The target was secondary thiamine-phosphate synthase enzyme: MRQATGELVVATRRQGLHEITRDVADWLDAQGIATGVLTLFCRHTSASLTVNENAAPAVRRDLERWIARVAPESRDYEHDDEGPDDMPAHLRTAMTDVSLSIPIVAGAMALGTWQGVYLFEHRTAPHRRRVVMHVMGE

The starting design was an 86-residue minibinder: QSEEEEEEDRQNDYNLLRIVRDARARNPALLGANPDNEAGMRAIIYFMAQIGPDGEPISAADPRAQRVYARFLGFWRRLMRRRRQQ

The two are predicted to dock like this:
């Protein structure tokens, strides 16, 4: 049984989905784990994670439009002193994943063919987002 | 080329390698298809485009399969152009 930890810093430029599949896979490959579990954890309150389709760009655009409709900018929020996109970002984060648990099979994340791993940036300004990676296995 | 475009290229290049690996695992007849040449890569993408979103087969004539085929062939052609410029 072996373990390793690492951190990915994702430089985001805008709201939306930023695919990180390759970056995670590159780190994982360096660990030499054939069978096990990978945990990803987003260390932010205004960005999150998801696994979703990476073959059709329309899926990403529809998801981004949908979450903006569900948790819009609004004057009704009590927390309103950190800009119009701040409270919506917290809500969108609460509605999506702070962590992902991905099995490792035959040395790779057990993703289906069309699945990608994404950091979901909810703020409008550029940010540097930290994702902790932990792998355990053999 | 912007930093965003370069990052997108790196993700797309990786996703091309994934579909080559997946195709070969699913269909040993594709072990002879050379992904460094267009005919070989078209055979690989054509096969994989018929794997639906839930892993169930779909017709090559299905518009979903046709869109995946066109998109991934576009990724491959963009990769080959970059290699020629190096």
């Amino acid at each position: 049984m072996r373990q390793a930890t690492g951190e990915l810093v994702v430089a985001t430029r805008r709201q939306g989905l930023h695919e990180i599949t390759r970056d995670v896979a590159d780190w994982l490959d360096a660990q030499g784990i054939a069978t096990g579990v990978l945990t990803l954890f987003c260390r932010h309150t205004s960005a999150s994670l998801t696994v979703n389709e990476n073959a059709a760009p329309a899926v990403r655009r529809d998801l981004e439009r949908w979450i903006a409709r569900v948790a819009p900018e609004s004057r009704d929020y009590e927390h309103d002193d950190e800009g119009p996109d701040d409270m919506p970002a917290h809500l969108r984060t609460a509605m999506t994943d702070v962590s992902l648990s991905i099995p490792i099979v035959a040395g790779a994340m057990a993703l289906g063919t069309w699945q990608g791993v994404y950091l979901f940036e909810h703020r409008t300004a550029p940010h540097r987002r930290r994702v902790v990676m932990h792998v355990m296995g053999e | 080329q912007s930093e965003e475009e370069e990052e997108e290229d790196r993700q797309n290049d990786y996703n091309l390698l994934r579909i080559v690996r997946d195709a070969r695992a699913r269909n040993p007849a594709l072990l002879g298809a050379n992904p460094d040449n267009e005919a070989g890569m078209r055979a690989i993408i054509y096969f994989m485009a018929q794997i639906g979103p839930d892993g169930e087969p779909i017709s090559a004539a299905d518009p979903r399969a046709q869109r995946v085929y066109a998109r991934f062939l576009g990724f491959w052609r963009r990769l080959m152009r970059r290699r020629r410029q190096q």

The site included target R13 and R14, the stretch from E19 to A25, a segment from E53 to R61, and the loop bearing W114. Binder helix 1 ran from the two arginines past target E19 to that loop, while helices 3 and 4 gathered around W114.

All structures and effects on binding described here came from computation rather than measurement. Each mutant was made from the best design so far and compared with it, and only advantageous changes were carried forward.

## Mutant 1: Q11→K and F72→V

Binder Q11 hydrogen-bonded to target D23 and the backbone of E19, T21 and R22, while F72 rested against target A55 and W114. Replacing them with lysine and valine was predicted to be damaging. No reliable bound arrangement emerged, and lost hydrogen bonds, lost aromatic packing or both may have been responsible.

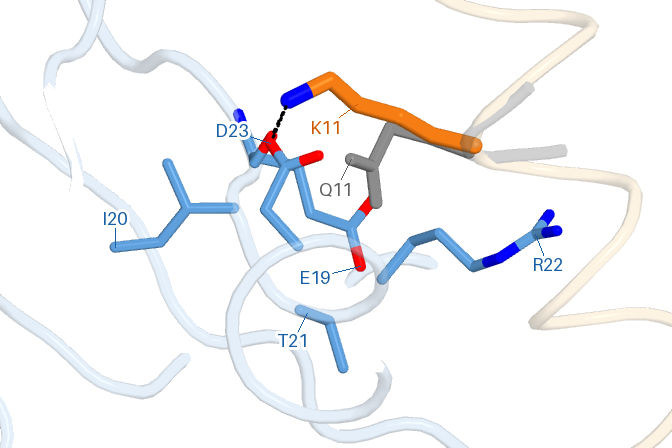
Q11→K beside target E19 to D23, with the old side chain gray, the new one orange and target residues blue. Throughout, dashed lines are the polar contacts of just the one model drawn; a bond that most other predictions lack is treated as absent in the text.

## Mutant 2: E4→D

Binder E4, in helix 1, lay against target R13 and formed a salt bridge with R14. Shortening it was predicted to be tolerated. Aspartate paired with R13 instead, suggesting that either arginine could serve as a partner.

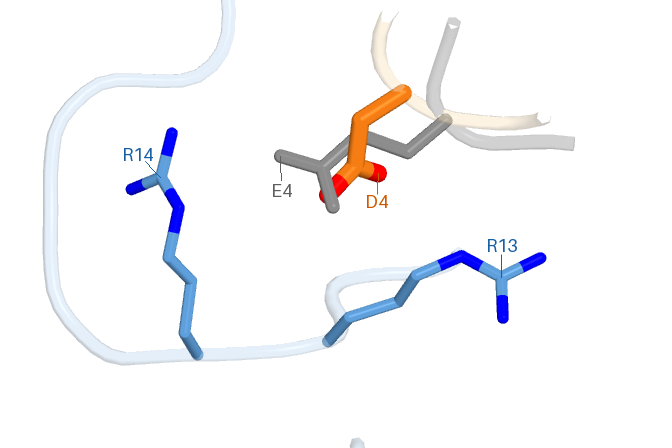
E4→D with target R13 and R14.

## Mutant 3: R67→E

R67, in binder helix 4, had no stable contact with the target. The charge reversal was predicted to be advantageous and was kept. Glutamate only grazed target A56, P57 and A58, but binder R64 gained a salt bridge to target E53, so the benefit may have been partly indirect.

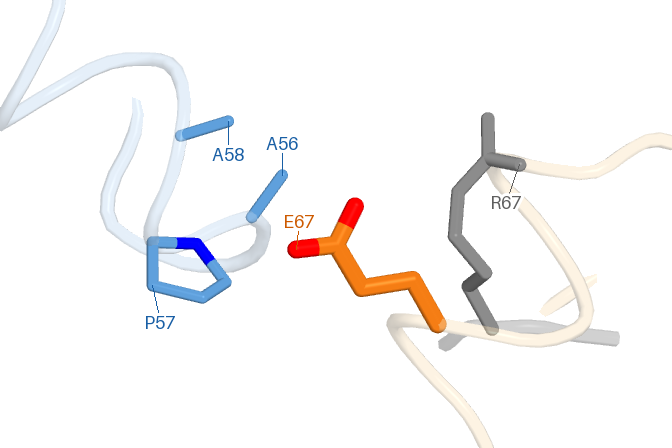
R67→E near target A56, P57 and A58.

## Mutant 4: R26→L and R71→I

Binder R26 hydrogen-bonded to target T113. R71, in helix 4, bonded to the target's A55 backbone and touched P57, close to the like-charged R60. Together the mutations were predicted to be neutral. L26 lost its contact, while I71 still met P57. Relief of repulsion may have offset the lost hydrogen bonds.

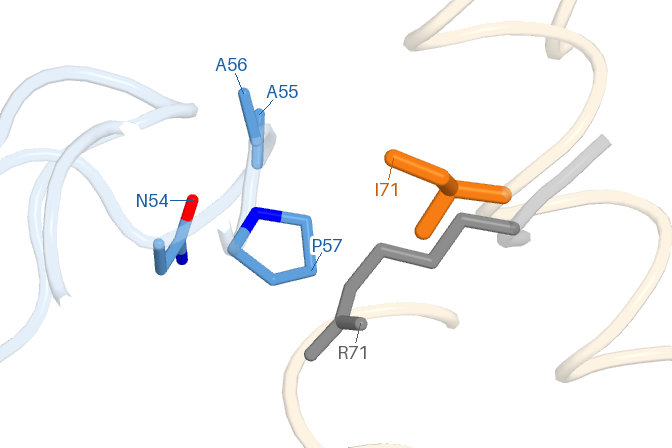
R71→I alongside target N54 to P57.

## Mutant 5: E67→K

Binder E67 skimmed target A56 to A58. Returning a positive charge here was predicted to be damaging. Lysine found no lasting partner, and the bridge from binder R64 to target E53 disappeared, supporting the idea that glutamate helped position R64.

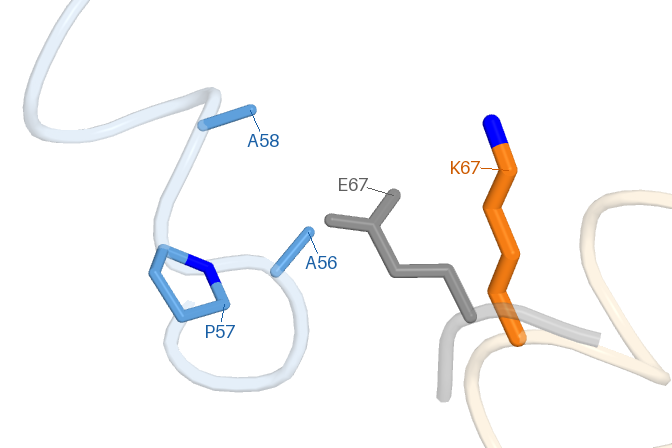
E67→K near target A56, P57 and A58.

## Mutant 6: N15→Y and R18→S

In binder helix 1, N15 hydrogen-bonded to target E19 and N54, while R18 lay on target L111 and bonded to the backbone of G112 and Q115. This pair of mutations was predicted to be severely damaging. The binder could not be placed with confidence. Tyrosine may have crowded a polar site, and serine probably lacked arginine's reach, but neither was tested alone.

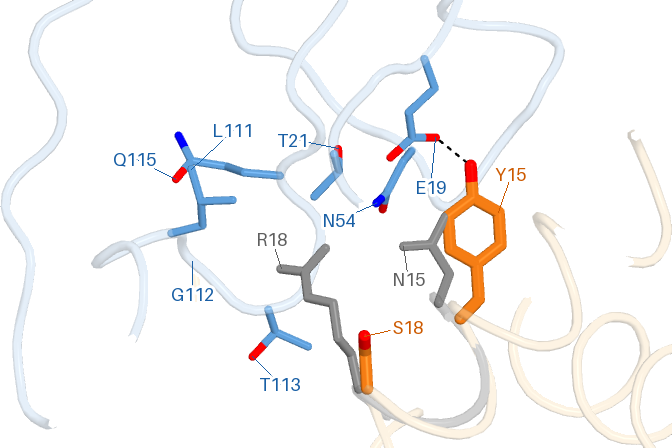
N15→Y and R18→S among target E19, N54, L111, G112 and Q115.

## Mutant 7: E7→Q

Binder E7, in helix 1, formed a salt bridge with target R13. Predicted binding was essentially unchanged by the amide. Q7 hydrogen-bonded to target D23, which also gained a salt bridge from binder R10, plausibly compensating for the lost ion pair.

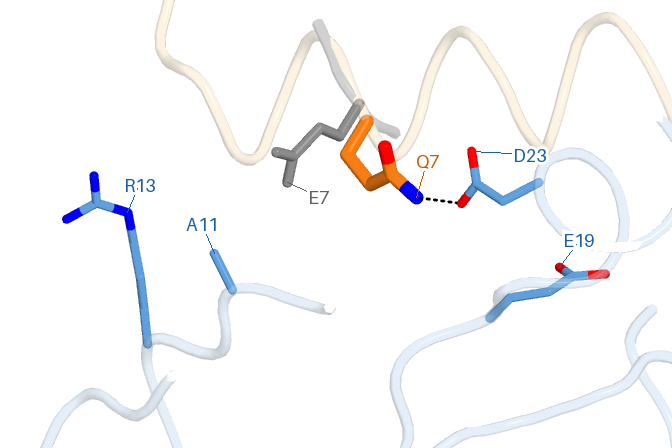
E7→Q with target A11, R13, E19 and D23.

## Mutant 8: R10→M and Q11→F

Binder R10 leaned on target R22 despite their like charges, and Q11 touched target E19 and R22, bonding to the latter's backbone. The two hydrophobic replacements were predicted to be highly damaging. The binder shifted, M10 made no stable contact, and F11 merely brushed target E19, N54 and A55. Phenylalanine's inability to make the backbone hydrogen bond may have contributed.

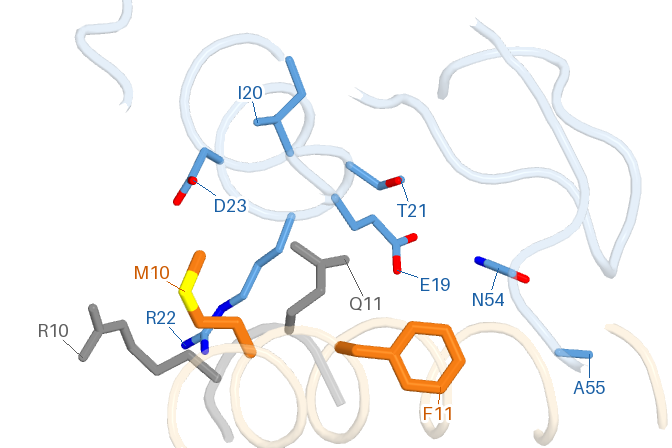
R10→M and Q11→F with target E19 to D23, N54 and A55.

## Mutant 9: I51→V

I51, in a binder loop, hydrogen-bonded through its backbone to target W114. Valine was predicted to be tolerated. The bond persisted, presumably because it did not depend on the missing methyl group.

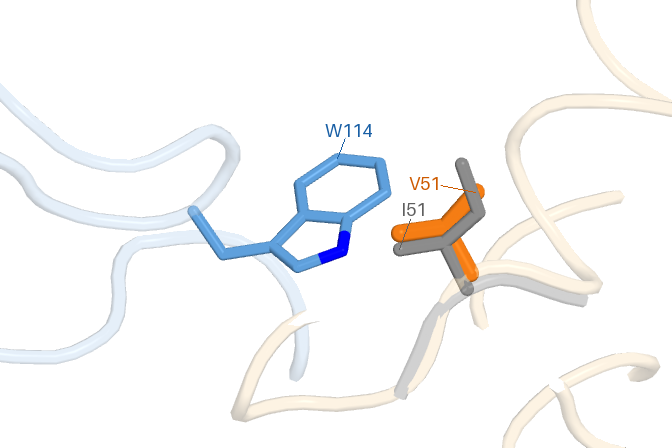
I51→V beside target W114.

## Mutant 10: R26→A

From binder helix 1, R26 hydrogen-bonded to target T113. Truncating it made little predicted difference. Alanine lost the contact, but binder R18 gained a bond to the T113 backbone, so R26 appeared dispensable.

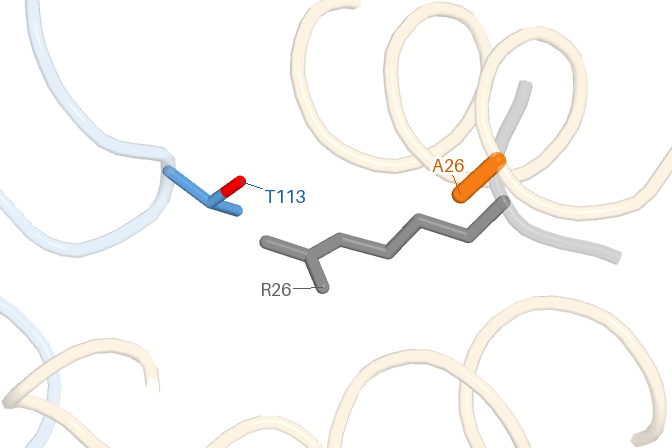
R26→A beside target T113.

## Mutant 11: Q11→H and N15→H

Binder Q11 contacted target E19 and R22, and N15 bonded to target E19 and N54. Histidine at both positions was predicted to be damaging. The rings retained these partners and added packing, but binder E4 and R64 lost their salt bridges, and Y14 lost contact with target R22. Accommodating the rings may have disturbed the wider interface.

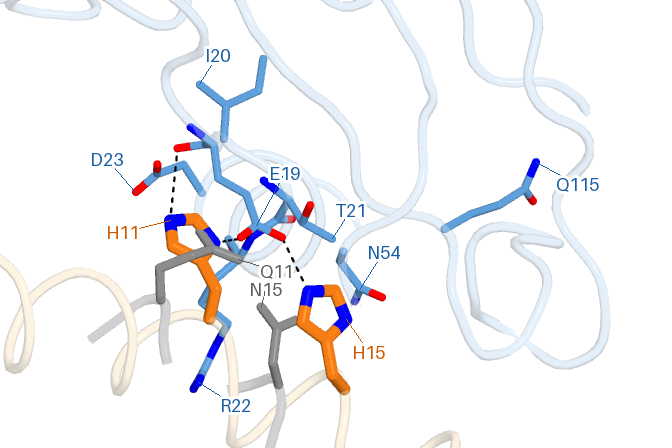
Q11→H and N15→H with target E19 to D23, N54 and Q115.

## Mutant 12: V68→L

V68, in binder helix 4, sat against target W114. The predicted effect of leucine was damaging. It reached target A55 as well, but binder N15, I51 and R64 lost their polar links to target N54, W114 and E53, respectively. Its different shape may have displaced these contacts.

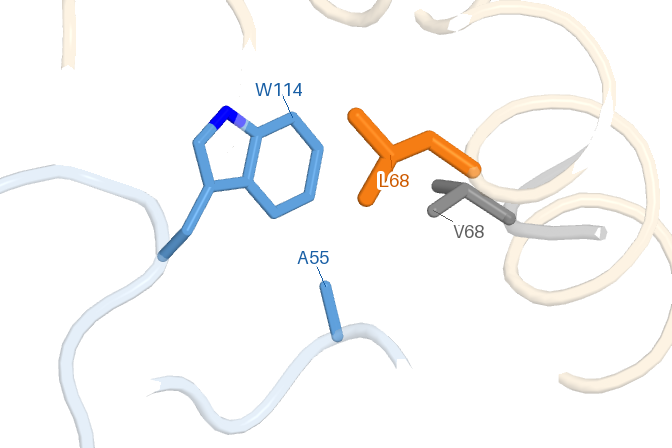
V68→L with target A55 and W114.

## Mutant 13: L31→R

L31, in binder helix 2, had no regular partner on the target. Arginine was predicted to be tolerated. It found no partner either, probably because the position lay outside the interface.

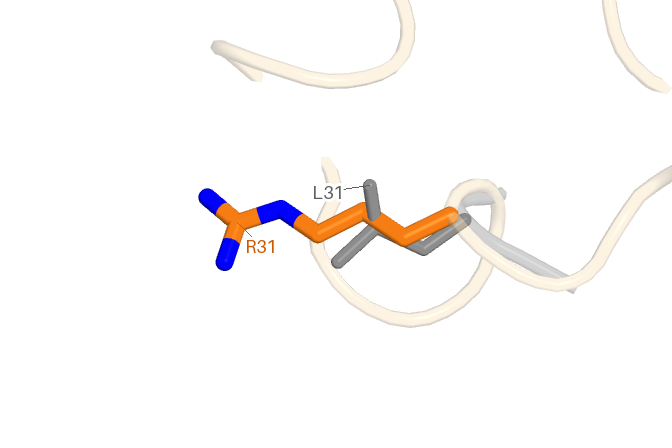
L31→R, with no target residue near enough to show.

## Mutant 14: Y14→D

Y14, in binder helix 1, covered target T21, R22 and A25. Aspartate here was predicted to be severely damaging, and no dependable bound structure was obtained. Losing the ring's broad packing surface was the likely cause, perhaps compounded by placing an acid near target D23.

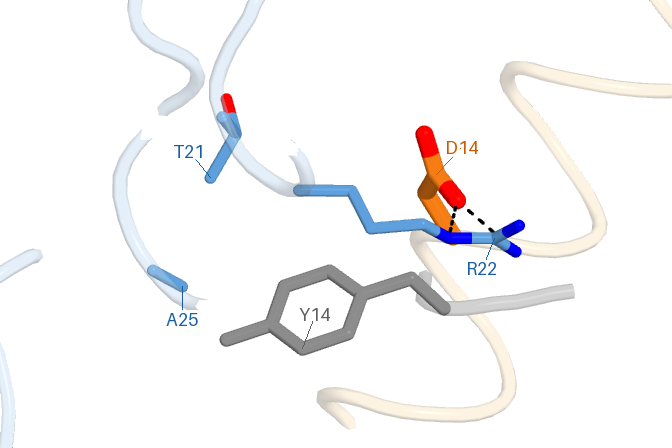
Y14→D against target T21, R22 and A25.

## Mutant 15: E7→N

Binder E7 still paired with target R13. Asparagine was predicted to be advantageous and joined E67 in the best design so far. N7 hydrogen-bonded to the target's E19 backbone, and binder E8 and R10 gained salt bridges to target R60 and D23, although N15 lost its bond to target N54. Glutamine had also produced the R10 bridge without benefit, so the shorter amide's backbone bond or the E8 bridge more likely mattered.

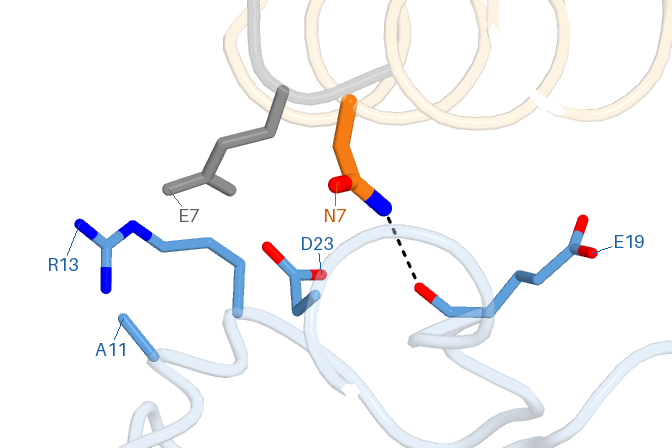
E7→N with target A11, R13, E19 and D23.

## Mutant 16: R71→H and F75→A

In binder helix 4, R71 contacted target A55 and P57 near R60, while F75 made no lasting contact. The combination was predicted to be advantageous, and both mutations were retained. H71 stayed on P57 without the charge clash, and A75 remained clear of the target. Binder N15 and R26 regained bonds to target N54 and T113. Reduced repulsion may have helped, but the mutant containing I71 had brought no gain, and neither mutation could be credited alone.

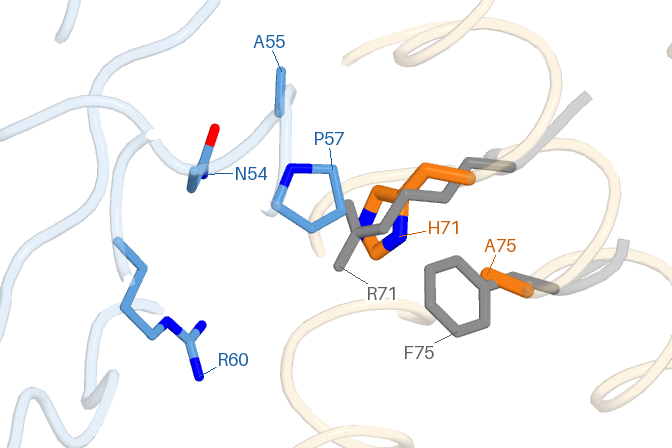
R71→H and F75→A with target N54, A55, P57 and R60.

## Mutant 17: M48→R and E67→D

M48, in binder helix 3, touched target W114. Binder E67 now lay against target A56 and P57 and bonded to the A58 backbone. Changing both was predicted to be strongly damaging. R48 met target T113 instead, D67 only grazed target A55, and binder R64 lost its salt bridge. Lost tryptophan packing, the acid's shorter reach or both could explain the result.

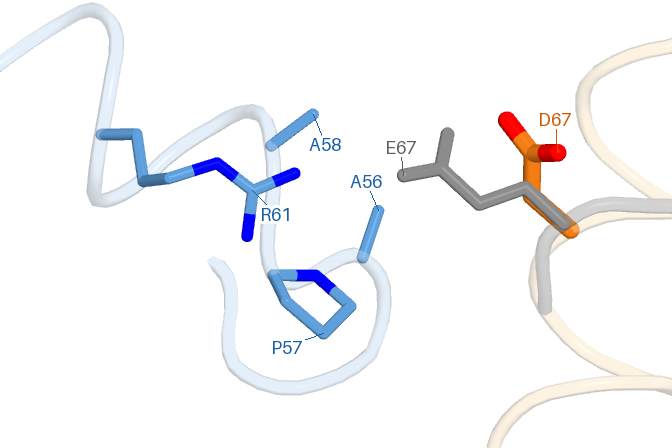
E67→D near target A56, P57, A58 and R61.

## Mutant 18: R64→I

R64, in binder helix 4, formed the salt bridge to target E53. Isoleucine was predicted to be damaging. It made no stable contact, giving the most direct evidence that this ion pair contributed to modelled binding.

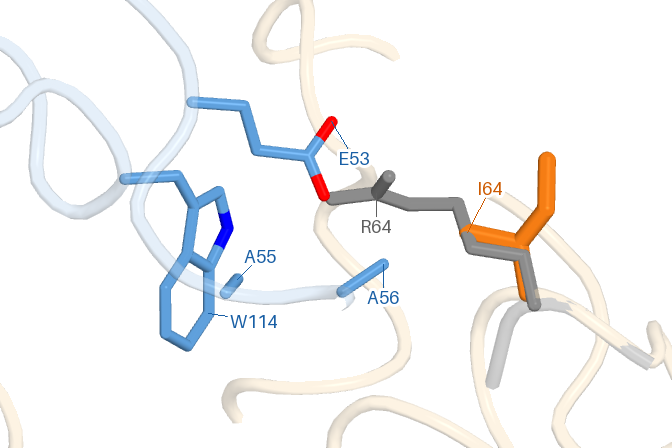
R64→I with target E53, A55, A56 and W114.

## Mutant 19: E3→Y and V68→F

Binder E3 paired with target R13, and V68 nestled against target A55, A56 and W114. The two aromatic replacements were predicted to be tolerated. Y3 bonded to the target's A11 backbone and touched A11, R13 and H18. F68 met A55 and W114, while binder I19 lost its W114 contact. Gains at one position may have masked losses at the other.

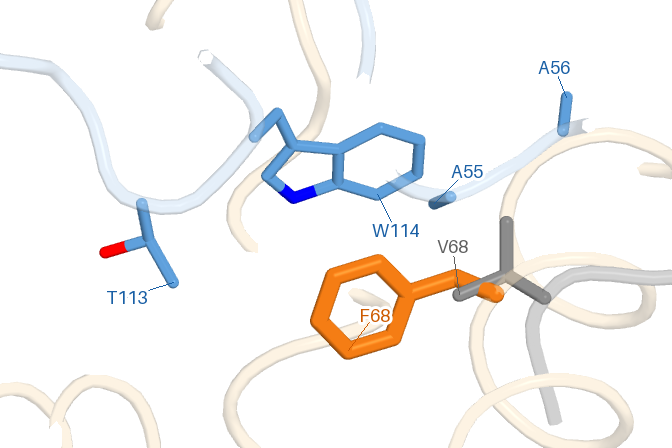
V68→F with target A55, A56, T113 and W114.

## The best design overall

Mutant 16, carrying E7→N, R67→E, R71→H and F75→A, was predicted to bind far better than the start, with a confidently modelled interface.

Its sequence was: QSEEEENEDRQNDYNLLRIVRDARARNPALLGANPDNEAGMRAIIYFMAQIGPDGEPISAADPRAQEVYAHFLGAWRRLMRRRRQQ

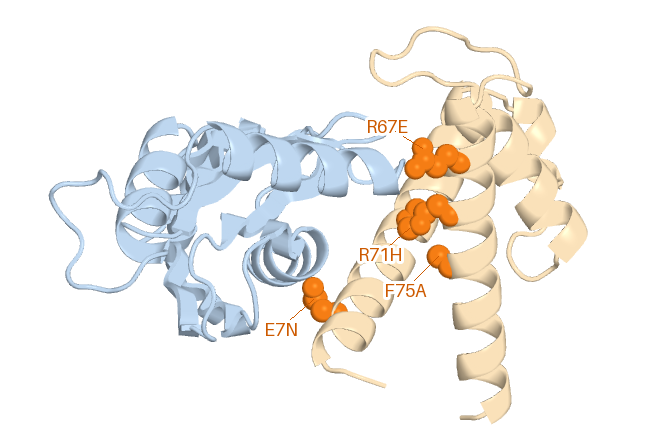
The final complex, with the target pale blue, the binder pale orange and side chains differing from the start as orange spheres.

## What the target wanted

Along binder helix 1, the predictions favored amides at positions 7, 11 and 15 around target E19, an aromatic Y14 over target T21, R22 and A25, and a long R18 reaching the target backbone at G112 and Q115. Hydrophobic binder residues I19, M48, V68 and F72 surrounded target W114. The evidence for positions 11, 15, 18, 48 and 72 came from paired mutations, and that for I19 from contacts alone. In helix 4, the favored arrangement had R64 opposite target E53, glutamate at 67 reaching the target's A58 backbone, and H71 together with A75.

Binder positions 4, 26, 31 and 51 accepted the changes tried. The predictions argued against aspartate at 14, a positive charge at 67, leucine at 68 and loss of the R64 salt bridge, and against combinations that put rings in place of Q11 or N15.